Engineer: What surface does this minibinder cover on its target, a CheW-like domain-containing protein from Gammaproteobacteria?

Target: MTTLELSRQFLTFQLAGDLYGVPTGCVREIIEYGAVTAVPMLPPAMRGVINLRGAAVPVVDLGMRFHQRLTETSRRSCIVVLEIQVGERSQVFGIVVDAVCEVLELAAEVVEPAPRFGATIRTDFILGMAKQDAGFIILLDMDRVLGEDDLARLADMSAA

Starting binder: PPPPFPFSSEESRRAFRFLLRLFVKATKNMSEEEAREKWAEFWRFLQDAGADEELKEEYERAYDRRFNQ

Predicted starting complex, target first:
Amino acid sequence: MTTLELSRQFLTFQLAGDLYGVPTGCVREIIEYGAVTAVPMLPPAMRGVINLRGAAVPVVDLGMRFHQRLTETSRRSCIVVLEIQVGERSQVFGIVVDAVCEVLELAAEVVEPAPRFGATIRTDFILGMAKQDAGFIILLDMDRVLGEDDLARLADMSAA
Amino acid sequence: PPPPFPFSSEESRRAFRFLLRLFVKATKNMSEEEAREKWAEFWRFLQDAGADEELKEEYERAYDRRFNQ
Repeated sequence: MTTLELSRQFLTFQLAGDLYGVPTGCVREIIEYGAVTAVPMLPPAMRGVINLRGAAVPVVDLGMRFHQRLTETSRRSCIVVLEIQVGERSQVFGIVVDAVCEVLELAAEVVEPAPRFGATIRTDFILGMAKQDAGFIILLDMDRVLGEDDLARLADMSAA
Repeated sequence: PPPPFPFSSEESRRAFRFLLRLFVKATKNMSEEEAREKWAEFWRFLQDAGADEELKEEYERAYDRRFNQ
């Protein structure tokens, strides 16, 4: 192995005025937001399922997950299809985003830890913050964001 | 309109299994009467989606654990 540090590529996207990134290694594809089939009694953060070329893909609303507010969709809205680890199994999810931006290559030394104060979202969702010319990119730990127990707790709260 | 969700792929089965787990957790604190109504609704959803025999068996086992334990 050479002494060069390995950098990671992130797909960046906008959500509710902030810029986020996920590792491209978990990204399967990006599609336009479209018809989502509702599923009974799921947590509000679960928009439902889509039929992606014959495969069912659950769709999560990150706006609802992060801010308890359903994402307003537009013609620019996308579903980013991800494969992540949930417990001992991999799962394929779609996440609703306001717009997909670009793929960036980020060296580990430009990634700072989550802020102690004023974090936009829960800090256990954050892998790190990357400084860019246009501000910071919030790098997400999707295994934590899409945690099955946390999603189920949101449903319990909405039933109150 | 898109076609029904065929359960011909392992990804579809995994997706619906995940949704069933969330549904089980979401209905855990309901009264039995209310929960039975919601479970019947979810069963109809699975049937309309074309659930295969394996997923139907998983639903039935979860149903028994919730109501017949």

Analyst: A largely hydrophobic patch spanning the target's loop around M41 and L42, strands carrying A56, P58 and F93, and a helix bearing acidic E148 and D149. All structures and binding outcomes here are computed predictions rather than measurements. Each mutant is compared with the parent sequence, the best binder so far.

Engineer: True or false: the binder swap F5W strengthens binding.

Analyst: False; predicted binding is essentially unchanged. In this binder loop, either ring rests against target T37, V49, I50, N51 and A56. Tryptophan fits but finds no new partners, so F5 stays.

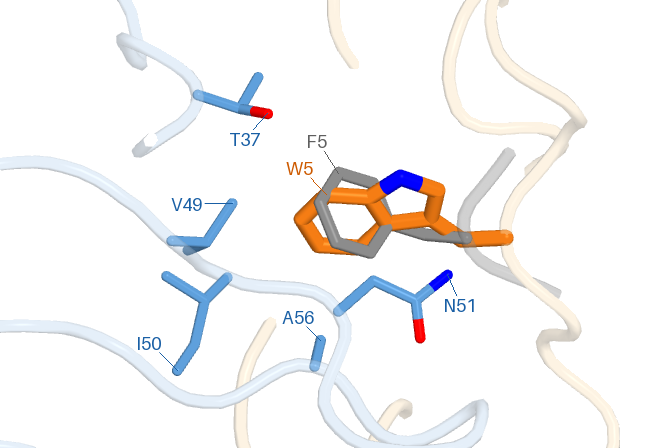
F5W, with the old side chain gray, the new one orange, and target T37, V49, I50, N51 and A56 blue. Only one of the repeated predictions is pictured each time, with dashes for its possible hydrogen bonds; the text counts only contacts that most of the models share.

Engineer: Is the binder improved by K25E?

Analyst: It appears not; modelled binding is about the same. On the binder's first helix, K25 forms salt bridges with target E148 and D149. Glutamate lies against target A155 instead, and binder R21 also loses its bridge to E148. These charge pairs seem dispensable, though K25 stays.

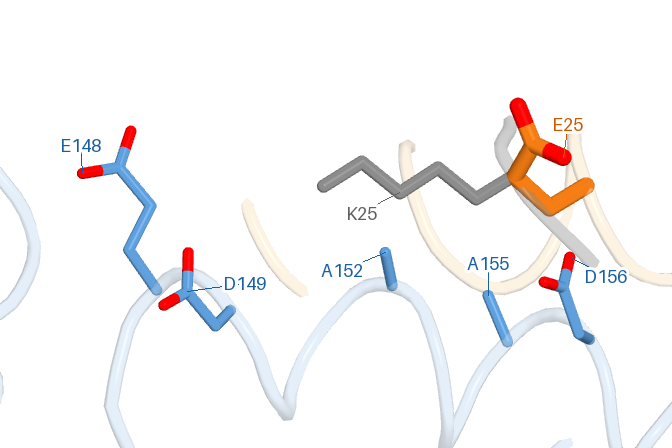
K25E with target E148, D149, A152 and A155.

Engineer: Summarise the binding consequence of A26P.

Analyst: Greatly reduced predicted binding. Binder A26 only grazes target M41, A155 and D156, and the mutant has no reliable placement. Proline lacks a backbone amide hydrogen and probably disrupts the first helix. A26 stays.

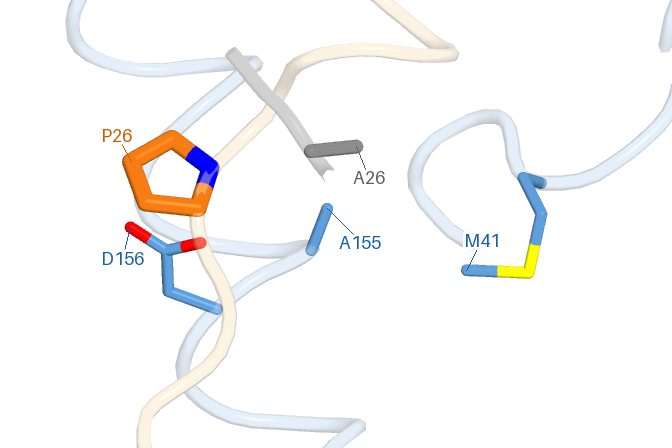
A26P laid onto the parent's pose, with target M41, A155 and D156.

Engineer: True or false: R14Y strengthens binding.

Analyst: False; computed binding hardly moves. Both first-helix side chains merely skim the target near Q91. Elsewhere, the binder gains packing against target M41 and P40 but loses its bridge to D149. The swap is dropped.

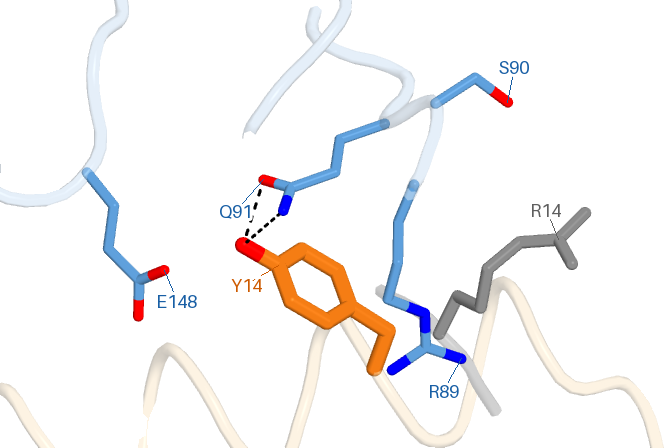
R14Y with target R89, S90 and Q91.

Engineer: Does F45Y improve the binder?

Analyst: Apparently not; predicted binding is similar. From the second helix, either ring covers target V39 and P40, while other contacts shift both ways. The added hydroxyl seems tolerated without benefit, so F45 remains.

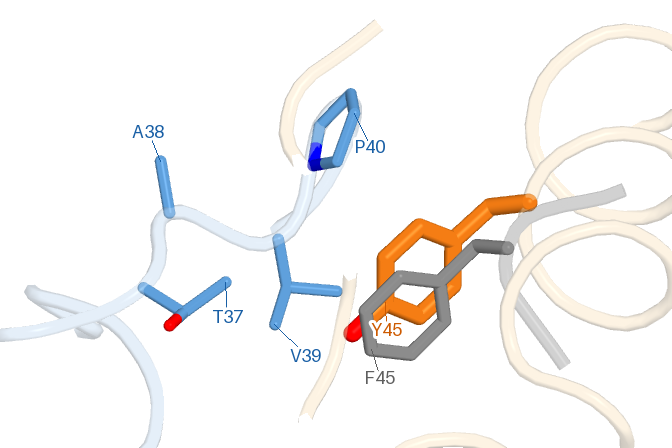
F45Y with target V39 and P40.

Engineer: What does L22K do to binding?

Analyst: It sharply reduces predicted binding. On the first helix, L22 nestles against target M46, L151 and A152. The mutant has no dependable bound arrangement, plausibly because burying a charge among these nonpolar residues is costly. L22 stays.

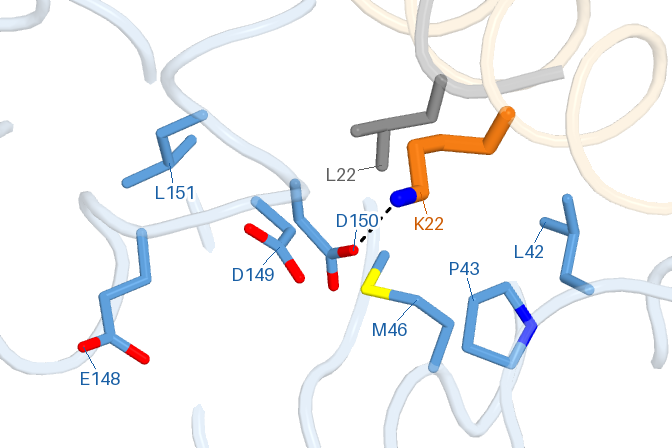
L22K with target L42, P43, M46 and L151.

Engineer: True or false: P4R together with E11Q strengthens binding.

Analyst: True, predicted binding improves. In the binder's loop, P4 had a backbone hydrogen bond to target N51, which R4 only brushes. On the first helix, Q11 replaces a salt bridge to target R28 with a hydrogen bond and adds packing against target A55 and V92. A neutral amide may suit those nonpolar neighbours better, but neither swap can be credited alone. Both enter the parent sequence.

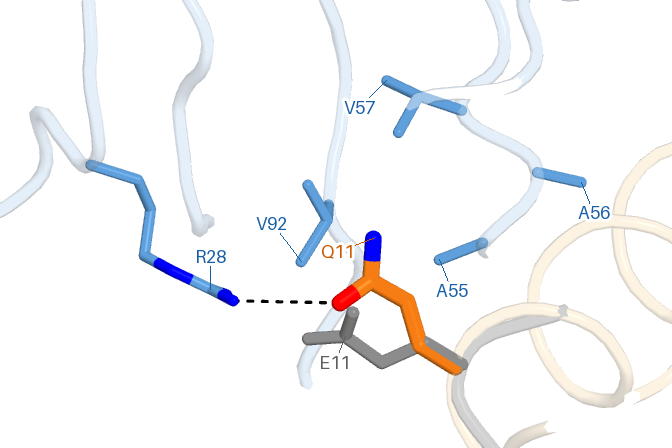
E11Q with target R28, A55 and V92.

Engineer: Is the binder improved by Q11N with F18L?

Analyst: It appears not; modelled binding worsens. The shorter N11 loses glutamine's contacts. On the same helix, F18 spanned target M46, P58, Q91, F93 and E148, whereas leucine keeps only F93. Binder K25 also loses its salt bridges. Lost reach at either swapped position could be responsible, and neither swap is kept.

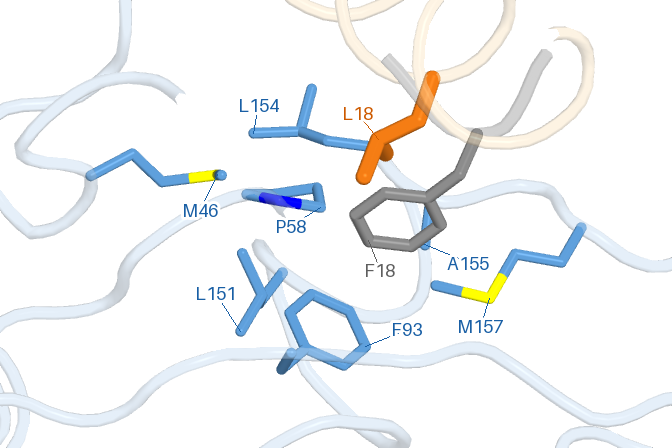
F18L with target M46, P58 and F93.

Engineer: Summarise the effect of K25E on the current parent sequence.

Analyst: Essentially unaltered predicted binding. The bridges to target E148 and D149 vanish again, and glutamate scarcely reaches target A155. That supports a minor role for these charge pairs. K25 remains.

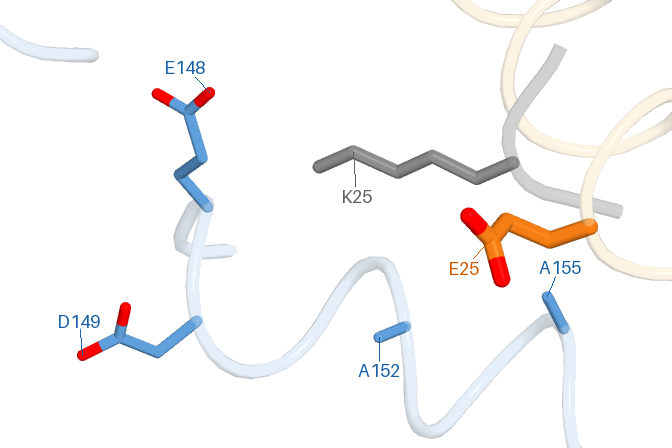
K25E with target E148, D149 and A155.

Engineer: True or false: F5W strengthens binding in this parent sequence.

Analyst: False; expected binding is about level. Tryptophan keeps target V49, I50 and N51 while trading T37 for A56. Either aromatic seems adequate, and F5 stays.

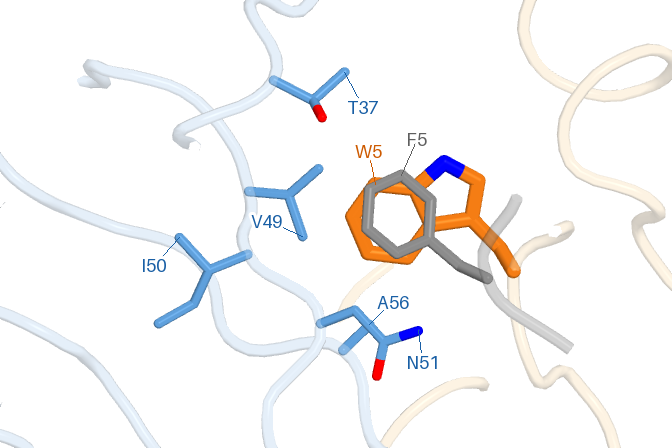
F5W with target T37, V49, I50, N51 and A56.

Engineer: Is R17K an improvement?

Analyst: It appears not; computed binding barely changes. First-helix R17 sits near target R89, another positive charge, while lysine makes no lasting target contact. Any repulsion relieved seems minor, so R17 stays.

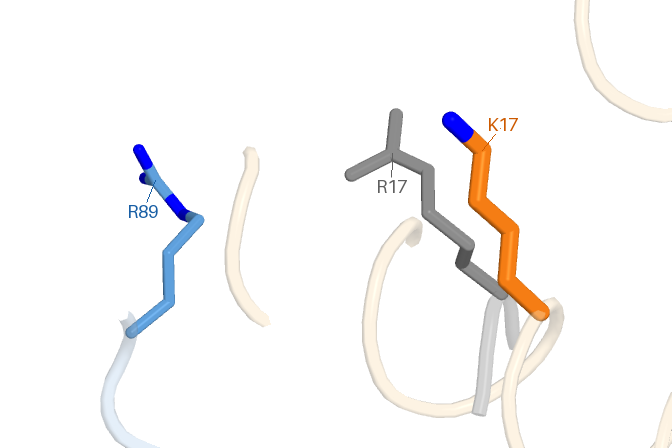
R17K with target R89.

Engineer: Summarise the consequence of F18I with K25H.

Analyst: Reduced predicted binding. Of the ring's target partners, isoleucine retains only Q91. Histidine gives up the salt bridges and leans on target A155 and D156, while binder L22 loses target M46 and A152. Since position 25 tolerated glutamate, losing the ring is the likelier cause, though this pair cannot establish that. Both swaps are dropped.

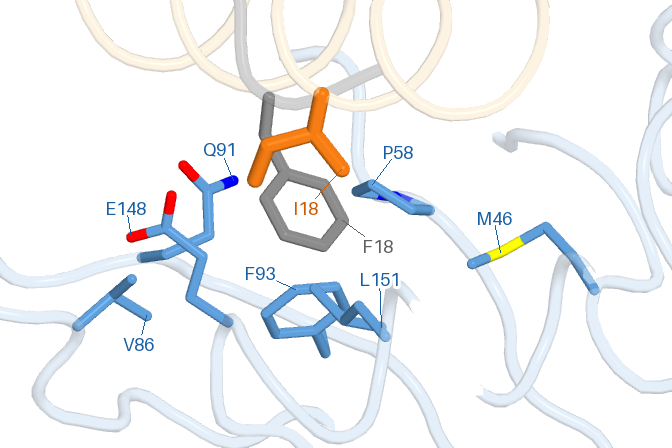
F18I with target M46, P58, Q91 and F93.

Engineer: True or false: K25R strengthens binding.

Analyst: False; modelled binding is much the same. Arginine still touches target A152 but, despite its charge, does not keep the salt bridges. Again they seem optional, and the parent sequence stands.

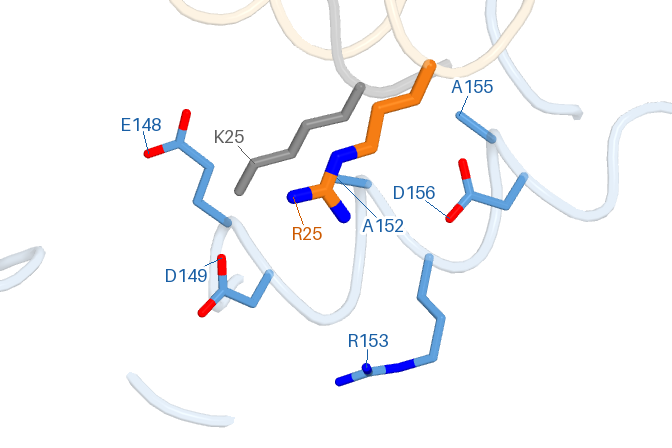
K25R with target E148, D149 and A152.

Engineer: Is the binder improved by F18V?

Analyst: It appears not; predicted binding is far worse, with no trustworthy pose. This lone swap shows that binder position 18 matters. Small, beta-branched valine probably cannot fill the space between target M46, P58 and F93, and it suits helices less well. F18 stays.

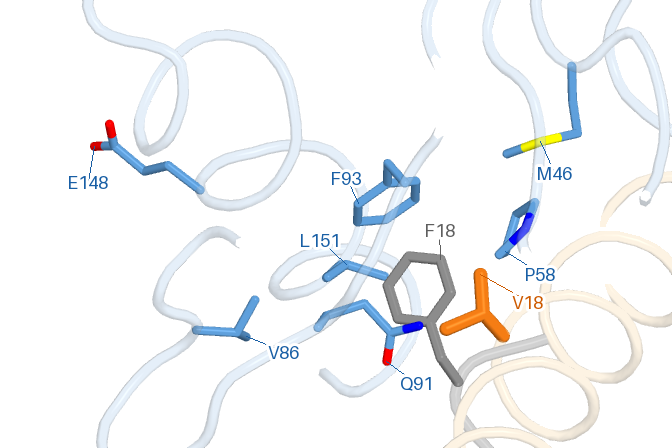
F18V with target M46, P58 and F93.

Engineer: What is the binding consequence of F23L?

Analyst: Greatly enhanced predicted binding. On the first helix, F23 lay against target M41 and L42. Leucine keeps only L42, while binder F18 gains target L151. The smaller side chain may let the helix settle better, though the contacts alone do not explain so large a gain. L23 joins the parent sequence.

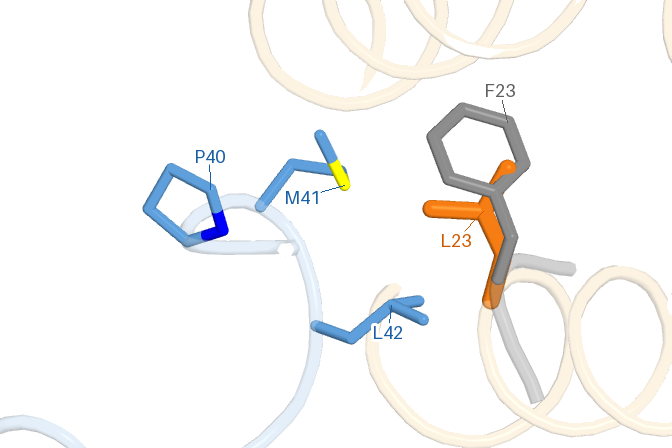
F23L with target P40, M41 and L42.

Engineer: True or false: P6D strengthens binding.

Analyst: True, computed binding improves. In the binder's loop, P6 hardly met target N51 and G54. Aspartate sits against G54 and forms a backbone-to-backbone hydrogen bond with it. The gain may reflect the amide hydrogen and flexibility that proline lacks, rather than the new charge. D6 is kept.

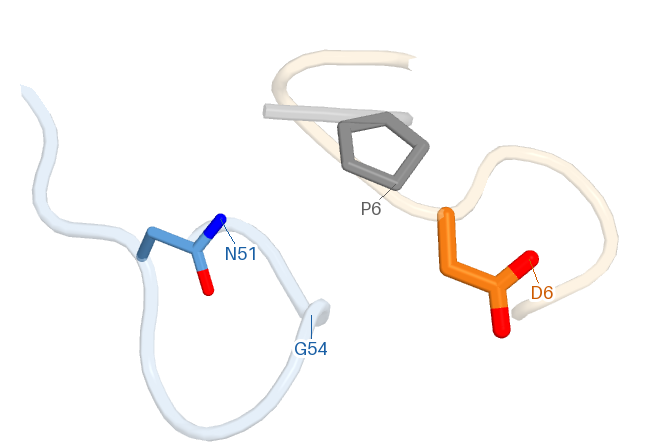
P6D with target N51 and G54.

Engineer: Which design is best overall?

Analyst: The one carrying P4R, P6D, E11Q and F23L. It is predicted to bind far better than the start, with a confidently modelled interface.

Final binder: PPPRFDFSSEQSRRAFRFLLRLLVKATKNMSEEEAREKWAEFWRFLQDAGADEELKEEYERAYDRRFNQ

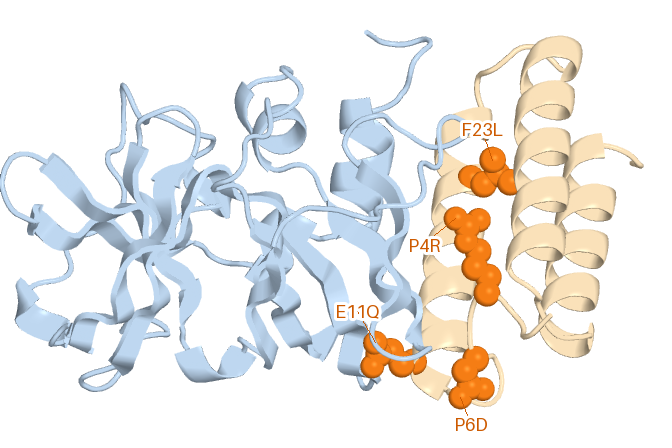
The final complex, with the target pale blue, the binder pale orange, and the side chains changed by P4R, P6D, E11Q and F23L as orange spheres.

Engineer: What does this target want from a binder?

Analyst: The predictions favor a hydrophobic face on the first helix: phenylalanine at 18 against target M46, P58 and F93, leucine at 22 against target M46 and L151, and leucine rather than phenylalanine at 23 beside target L42. Aromatics at binder positions 5 and 45 cover neighbouring surface, with no evident gain from enlarging them.

They also favor a residue at binder position 6 whose backbone can bond to target G54, and glutamine at 11 beside target A55 and V92, though that swap's benefit is seen only together with P4R. The swaps at binder positions 14 and 17 and the salt bridges from 25 appear to matter little. The predictions argue against smaller aliphatic residues at 18, lysine at 22 and proline within the helix at 26.